Interviewer: The target is an EVE domain-containing protein from an Acidimicrobiales bacterium.

Target sequence: MSDELTVEEYYARVLITATTGGFMSGWTLGTNYRQMGAGDEVFVHRHGGFGGIVAHGFAVCDPYPGDDDGIEVDEASNDSWWIQVAWSLCKPLEVRLRPEQLAEIAPVTFGAPIRASGHRVDAEEADALRHAFYD

Starting minibinder: SPSLQDVLLELMDVFIENTDDGDFTEGDIETIVNEVRERMGGLTDQQIEIAREILRGILVLKQRNPDEFQQMLPQFRAMYERRQAAKAAAQ

Modelled complex:
Amino acid sequence: MSDELTVEEYYARVLITATTGGFMSGWTLGTNYRQMGAGDEVFVHRHGGFGGIVAHGFAVCDPYPGDDDGIEVDEASNDSWWIQVAWSLCKPLEVRLRPEQLAEIAPVTFGAPIRASGHRVDAEEADALRHAFYD
Amino acid sequence: SPSLQDVLLELMDVFIENTDDGDFTEGDIETIVNEVRERMGGLTDQQIEIAREILRGILVLKQRNPDEFQQMLPQFRAMYERRQAAKAAAQ
């Protein structure tokens, strides 16, 4: 999971998505980057003390290798992968979908620990998550 | 109490009204928060803290990525102007 966004940097995105309806930014991917592609629905799942689903959007490109700033570099020299995401909504952390809610909404996906980003969610659970997130 | 969406829209309005060409500093944060509280009434402690966190985030954005900050301002101002026009038309 990328740690580039501090809590403060994340909160700037909360206002613009809530008021203007969208915001595009790069997002780093973990070891499952090959499982993502242009057009895919993206939910951001955080771990730890602010665990839960905090943001929703859509990938607008296939993953590409990049440095810490997301600038494209040769694949052989890179250990970070990125996508560009059109964010539809970034919630304040205080009103995120919390881990206990996730286990109820999407028990197949969240009934076991998720170790890496890019974990696929079946269509029925993705639909349930989307409705809960925007409720 | 007001919905969170209404709080965020009012926060954007007050932010735009209290910043001139991106002149936003840490000293403005509580001024803006208090104005939102005065306009809306009945805000929860959580809503107030969310407003503070957003303004701190915008300040950090301005400090660390001023070009991105300057690109956001026209988007906020456009929404602000649409909201003011809609309020005027509703009267």

Designer: All structures and outcomes here are computed predictions, with no experiment to confirm them.

Interviewer: The first mutant of the binder has valine in place of Leu4, alanine in place of Leu8 and lysine in place of Met72. The originals touch target Pro92, Ala18 and the Ile16/Phe23 pair, respectively. What happens?

Designer: It comes out far behind in the prediction, with no reliable placement on the target. Trimming two leucines and putting a charge against a hydrophobic patch could each contribute.

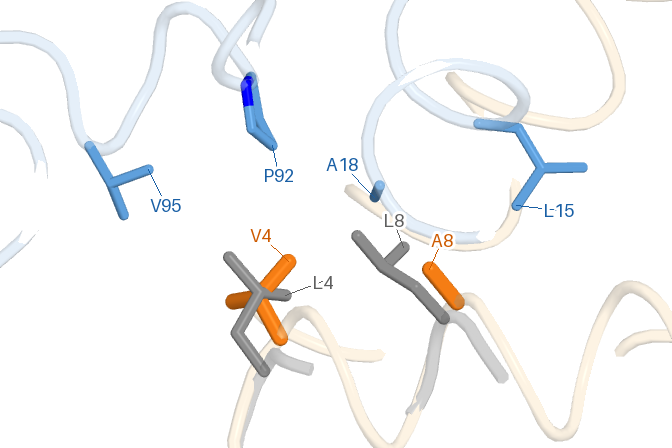
Valine in place of Leu4 and alanine in place of Leu8, overlaid on the earlier pose near target Ala18 and Pro92, with old side chains gray, new ones orange and target residues blue. These views use one predicted model apiece and draw its polar contacts as dashes; the text counts only contacts that most of the models share.

Interviewer: What about isoleucine in place of Leu9, valine in place of Ile50 and methionine in place of Gln75? Leu9 meets target Thr19, Ile50 meets target Pro92 and Glu94, and Gln75 grazes target Ile16 and Thr20.

Designer: These are expected to hurt badly. No dependable complex emerges, so contacts cannot explain why.

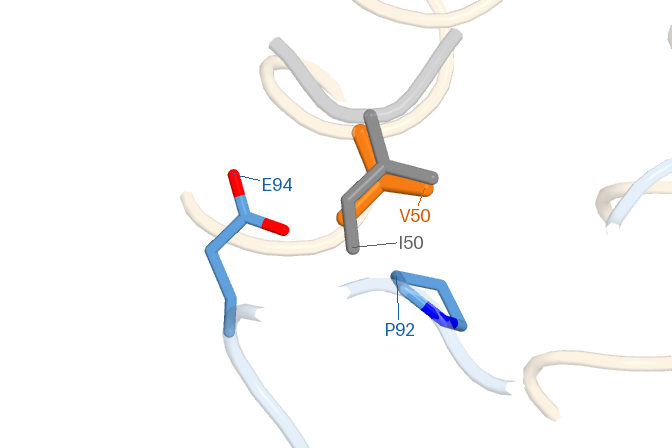
Valine in place of Ile50, beside target Pro92 and Glu94.

Interviewer: Next come arginine in place of Gln5, lysine in place of Gln46 and methionine in place of Phe76. Gln5 hydrogen-bonds to the backbone of target Ala18, Gln46 touches target Glu94, and Phe76 covers target Leu15 and Ile16.

Designer: They are predicted to impair binding severely, leaving the binder's position uncertain. Lost aromatic packing is one possible cause.

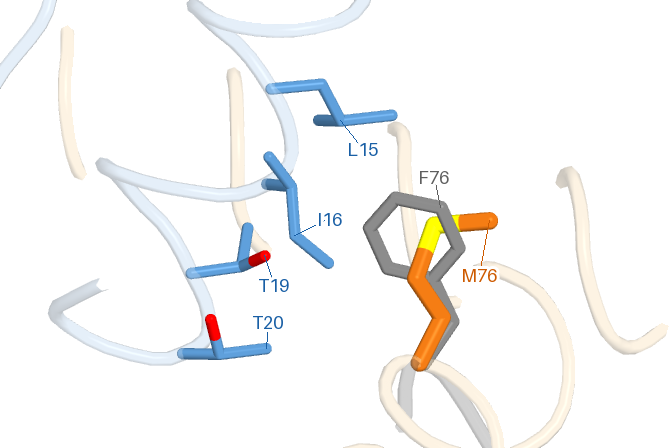
Methionine in place of Phe76, near target Leu15 and Ile16.

Interviewer: And arginine in place of Glu49, aspartate in place of Ile58 and leucine in place of Arg64? Glu49 has no stable partner, Ile58 rests on target Ala12, and Arg64 forms a salt bridge with target Glu9.

Designer: This mutant falls far behind in the prediction and finds no convincing fit. Burying a carboxylate while removing a salt bridge is probably costly.

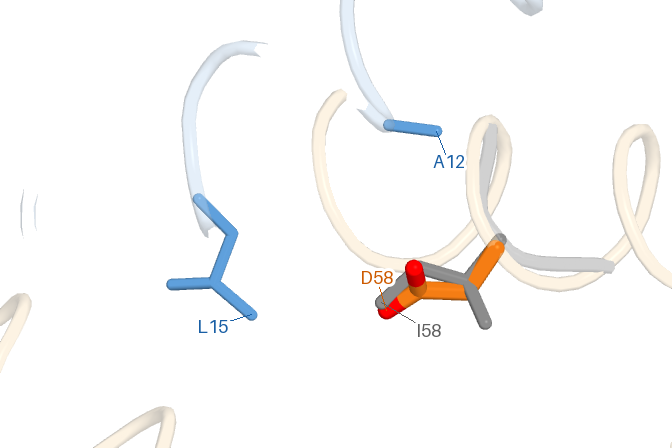
Aspartate in place of Ile58, overlaid on the earlier pose near target Ala12 and Leu15.

Interviewer: Suppose those same contacts change through alanine in place of Ile58 and glutamine in place of Arg64?

Designer: That is also expected to hurt greatly, again without a trustworthy complex. It suggests that the isoleucine's bulk, the arginine's charge or both matter.

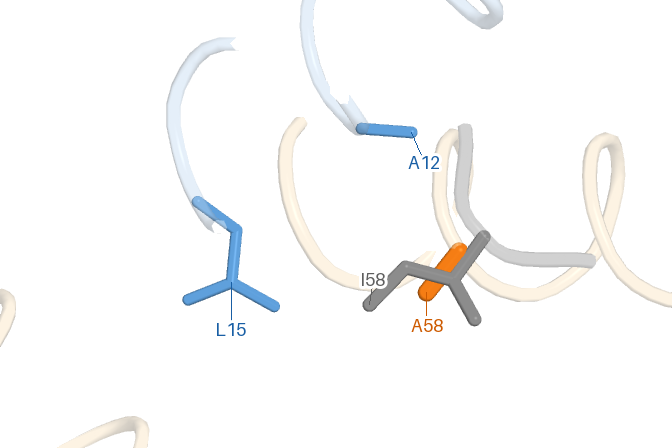
Alanine in place of Ile58, near target Ala12 and Leu15.

Interviewer: Helix 3 now gets proline in place of Ile50, glutamine in place of Glu53 and histidine in place of Gly57. Ile50 lies on target Pro92 and Glu94, Glu53 on target Tyr11, and Gly57 skims target Glu8 and Ala12.

Designer: The prediction puts it far behind, with no settled arrangement. Proline may disrupt the helix, and histidine may not fit where glycine sits.

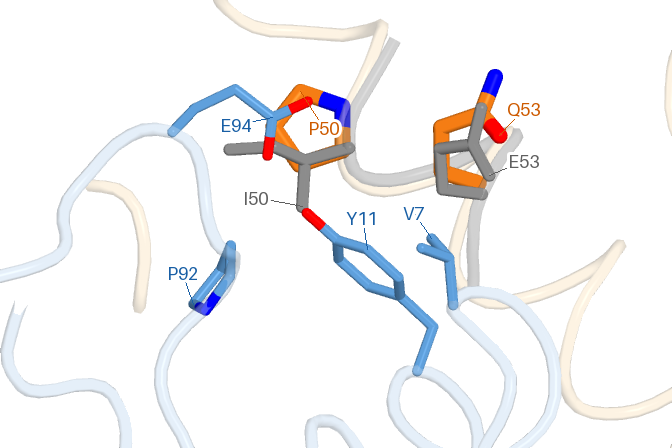
Proline in place of Ile50 and glutamine in place of Glu53, overlaid on the earlier pose near target Tyr11, Pro92 and Glu94.

Interviewer: How about arginine in place of Glu53, on target Tyr11, and phenylalanine in place of Met72, on target Ile16 and Phe23?

Designer: The pair is predicted to improve binding, and this mutant replaces the start as the running best. Both positions keep their partners, and Arg53 adds a salt bridge to target Glu94. Binder Ile54 also gains target Tyr11, and binder Gln75 gains target Thr20. Complementary charge and a ring on a hydrophobic patch may both contribute.

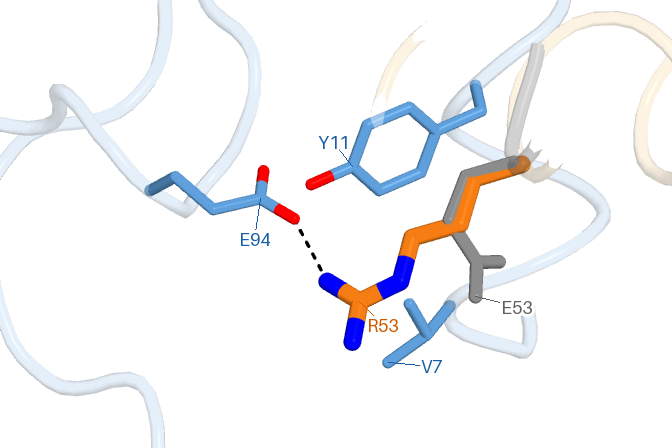
Arginine in place of Glu53, near target Tyr11 and Glu94.

Interviewer: On that background, take leucine in place of Met12, which touches target Leu15 and Thr19, and arginine in place of Asn65, a loop residue without a regular partner.

Designer: It comes out ahead in the prediction, so both substitutions carry forward. Leu12 keeps only target Thr19, while Arg65 forms a salt bridge with target Glu9. Binder Gln75 gains hydrogen bonds to target Thr20 and the Gly22 backbone, though binder Leu8 loses target Ala18. The added polar contacts plausibly outweigh the lost packing.

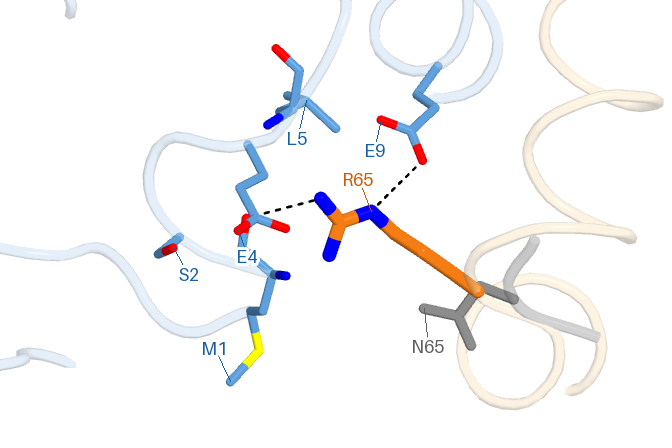
Arginine in place of Asn65, near target Glu4, Leu5 and Glu9.

Interviewer: What of serine in place of Leu9, arginine in place of Ile50 and serine in place of Met79? Leu9 and Met79 share target Thr19, Met79 also reaches target Thr20, and Ile50 covers target Pro92 and Glu94.

Designer: They are expected to hurt. Arg50 pairs with target Glu94, but binder Arg53 loses that bridge. Ser9 only grazes target Thr19, while Ser79 hydrogen-bonds to its backbone. The mutant seems to give up packing merely to relocate a salt bridge.

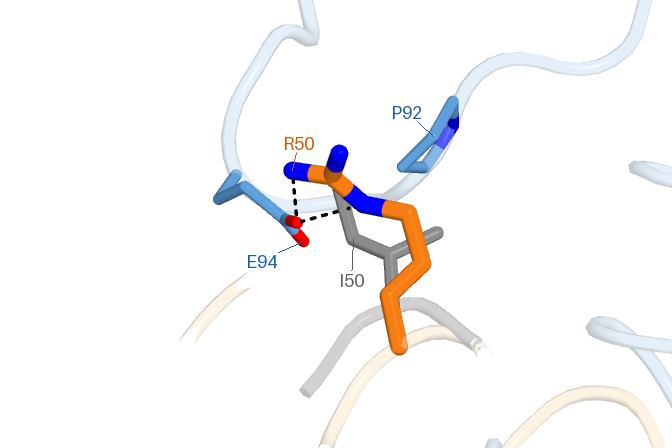
Arginine in place of Ile50, beside target Pro92 and Glu94.

Interviewer: Consider glutamine in place of Glu49, which brushes target Glu94, and leucine in place of Met79, on target Thr19 and Thr20.

Designer: This is predicted to impair binding. Gln49 stays peripheral, and Leu79 misses target Thr20. Binder Glu68 loses a salt bridge to target Arg13, and binder Phe72 loses target Ala12 and Arg13. Methionine's reach may help seat helix 4.

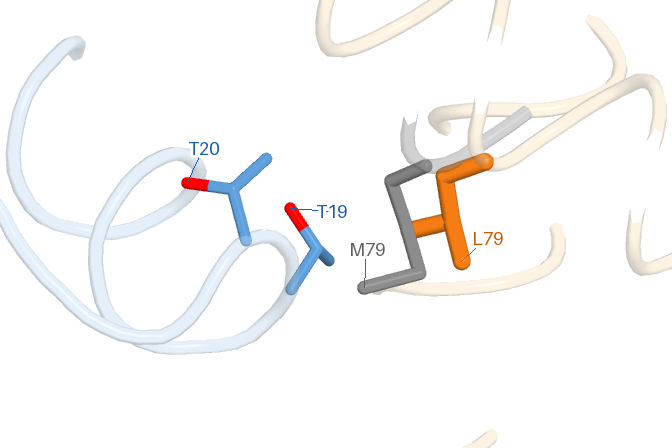
Leucine in place of Met79, beside target Thr19 and Thr20.

Interviewer: Then isoleucine in place of Leu8, methionine in place of Val60 and serine in place of Arg65? Leu8 skims the target around Ala18, Val60 touches target Glu8 and Glu9, and Arg65 pairs with that Glu9.

Designer: It lands far behind in the prediction. Ile8 stays marginal and Met60 keeps both partners, but Ser65 disengages. Binder Gln5 and Leu9 lose their contacts too, so the cost may be shared between the loop and helix 1.

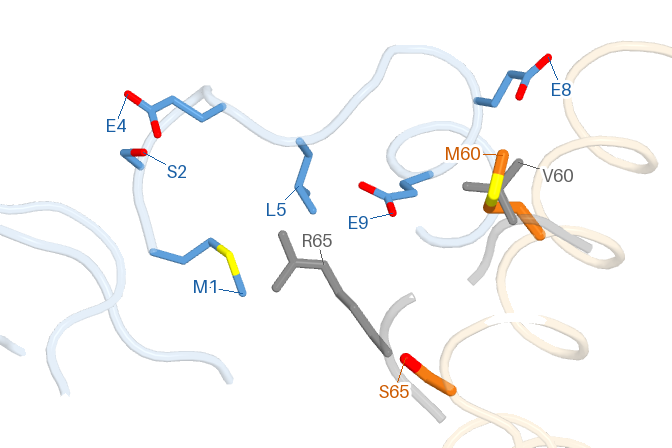
Methionine in place of Val60 and serine in place of Arg65, near target Glu8 and Glu9.

Interviewer: What follows from lysine in place of Glu49, at the edge of target Glu94, and lysine in place of Arg64, which bridges to target Glu9?

Designer: The combination is expected to hurt. Lys49 remains peripheral, Lys64 loses the bridge, and binder Val60 slips off target Glu9. Positive charge alone seems insufficient at 64, where arginine offers more reach and a broader bonding group.

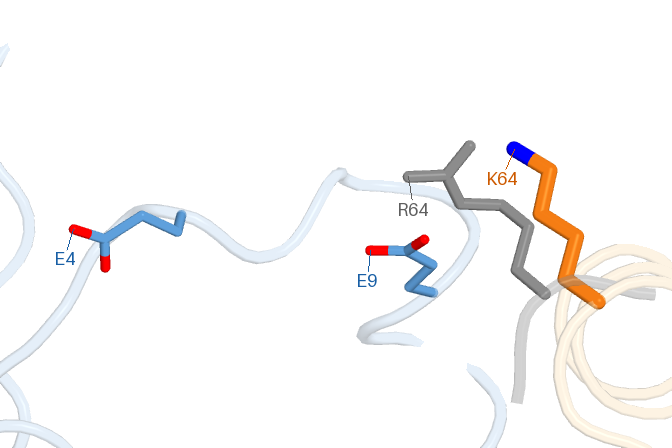
Lysine in place of Arg64, near target Glu4 and Glu9.

Interviewer: And asparagine in place of that Arg64, with serine in place of Phe76, which now covers target Leu15, Ile16 and Thr20?

Designer: Together they are predicted to impair binding sharply. Asn64 hydrogen-bonds to target Glu9, Ser76 scarcely reaches target Ile16, and binder Phe72 loses target Arg13 and Phe23. Small polar groups probably replace neither the charge pair nor the ring.

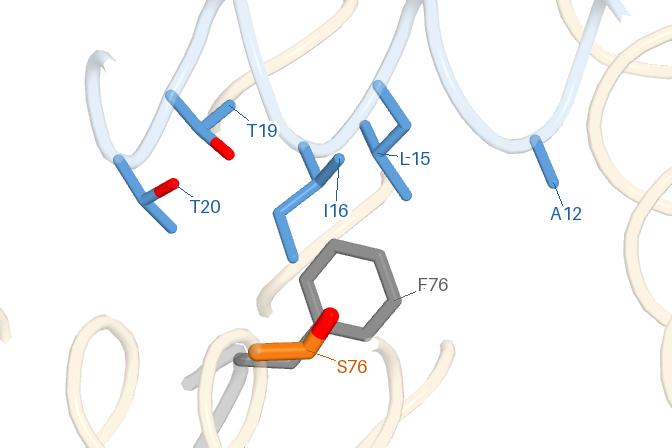
Serine in place of Phe76, near target Leu15, Ile16 and Thr20.

Interviewer: What if alanine in place of Phe76 removes that same ring, alongside lysine in place of Leu61, which rests on target Ala12?

Designer: That comes out far behind in the prediction. Ala76 makes no lasting contact, and Lys61 keeps target Ala12 but sits near target Arg13, which binder Glu68 and Phe72 both lose. A packing gap and charge repulsion are likely contributors.

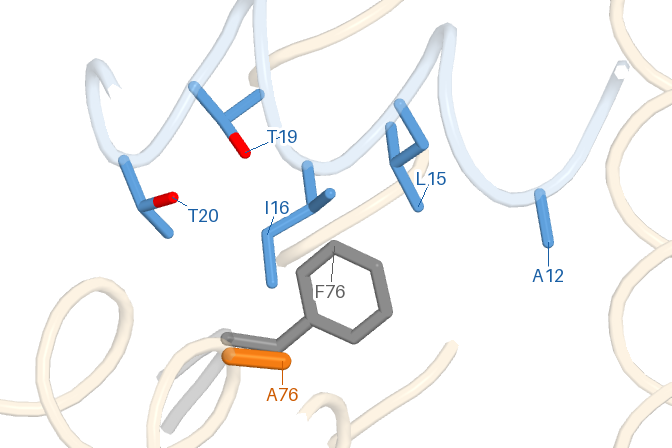
Alanine in place of Phe76, near target Leu15, Ile16 and Thr20.

Interviewer: Next are valine in place of Phe24, alanine in place of Val60 and threonine in place of Leu61. Loop residue Phe24 has no consistent target partner, Val60 touches target Glu8 and Glu9, and Leu61 touches target Ala12.

Designer: These are expected to help, and all three join the running best. Val24 stays out of contact, Ala60 keeps target Glu8, and Thr61 only brushes target Glu9 and Ala12. Binder Ile54 gains target Val14. Smaller side chains might let helix 3 settle better, but the contacts offer no clear explanation.

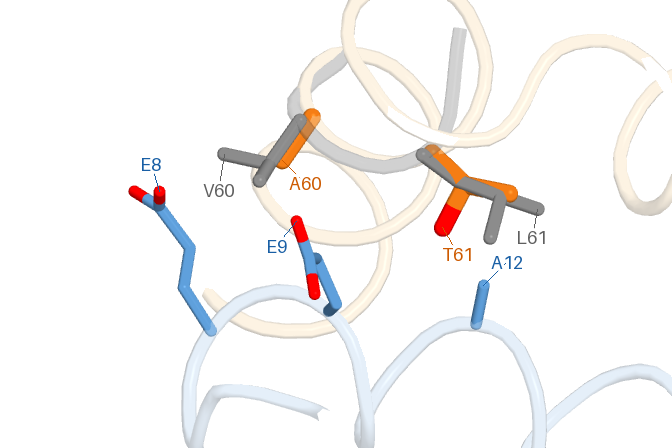
Alanine in place of Val60 and threonine in place of Leu61, near target Glu8, Glu9 and Ala12.

Interviewer: How do aspartate in place of Phe72 and leucine in place of Phe76 fare? The first ring spans target Ala12, Arg13, Ile16 and Phe23, the second target Leu15, Ile16 and Thr20.

Designer: They are predicted to impair binding greatly. Leu76 retains its partners, but Asp72 keeps only target Ile16, and binder Gln75 and Met79 shed contacts. A carboxylate on hydrophobic surface is a plausible cause, though its effect is not isolated.

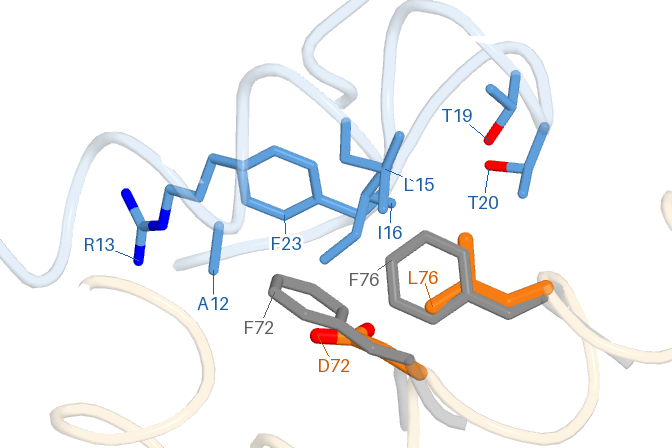
Aspartate in place of Phe72 and leucine in place of Phe76, near target Leu15, Ile16 and Phe23.

Interviewer: Take asparagine in place of Arg65 and methionine in place of Glu68. Arg65 now engages target Glu9, Leu5 and the backbone of Asp3 and Glu4, while Glu68 pairs with target Arg13.

Designer: The prediction is about level, so the running best stands. Asn65 hardly reaches target Glu9, but binder Ala60 gains that residue and Met68 rests against target Phe23. New packing may offset the lost salt bridges.

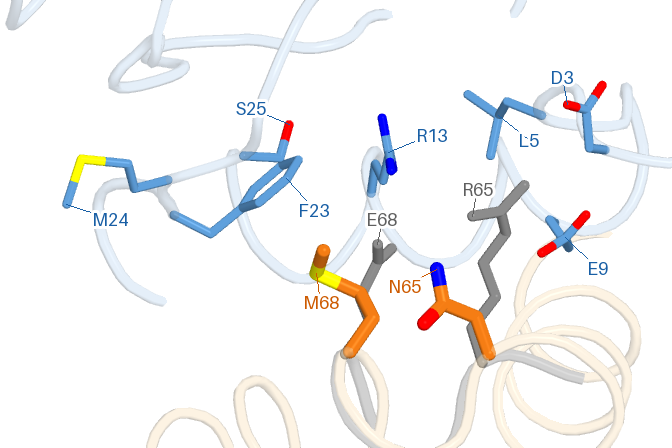
Asparagine in place of Arg65 and methionine in place of Glu68, near target Glu9, Arg13 and Phe23.

Interviewer: And serine in place of Leu9, leucine in place of Ile50 and tryptophan in place of Ile54? Leu9 meets target Thr19, Ile50 target Pro92 and Glu94, and Ile54 target Tyr11, Val14 and Leu15.

Designer: These are expected to hurt severely. Ser9 nearly loses contact, Leu50 trades target Glu94 for Tyr11, and Trp54 keeps only target Leu15. Tryptophan may be too bulky here, and serine too small.

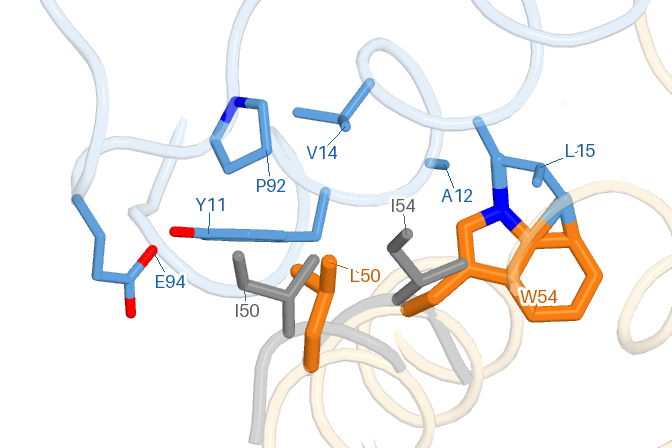
Tryptophan in place of Ile54 and leucine in place of Ile50, near target Tyr11, Leu15 and Pro92.

Interviewer: Which design is best overall?

Designer: The one carrying Leu12, Val24, Arg53, Ala60, Thr61, Arg65 and Phe72. It comes out far ahead of the start in the prediction, with a confidently modelled interface.

Final sequence: SPSLQDVLLELLDVFIENTDDGDVTEGDIETIVNEVRERMGGLTDQQIEIARRILRGILATKQRRPDEFQQFLPQFRAMYERRQAAKAAAQ

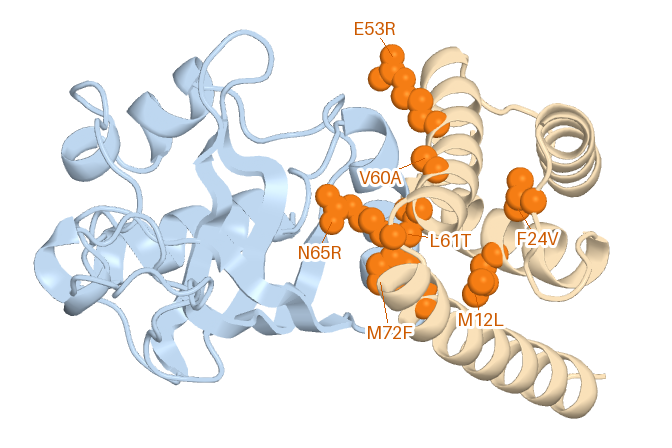
The final complex, with the target pale blue, the binder pale orange and side chains that differ from the start as orange spheres.

Interviewer: What does this target want from a binder?

Designer: The predictions favor hydrophobic cover along the target helix from Tyr11 to Thr20. On the binder, that means phenylalanines at 72 and 76, isoleucines at 54 and 58, leucine at 9 and methionine at 79, with Ile50 nearby on target Pro92.

Around that core, they favor binder arginines facing acids: 53 for target Glu94, and 64 and 65 for target Glu9, although 65 appears replaceable when packing is gained nearby. Binder Gln75 supplies hydrogen bonds, and small residues fit at 60 and 61.

They disfavor charges on the hydrophobic patch, small residues at 58 or 76, shorter replacements for Arg64, and proline or oversized side chains on the contact face of helix 3. Because the substitutions come in groups, each single-position preference remains an inference.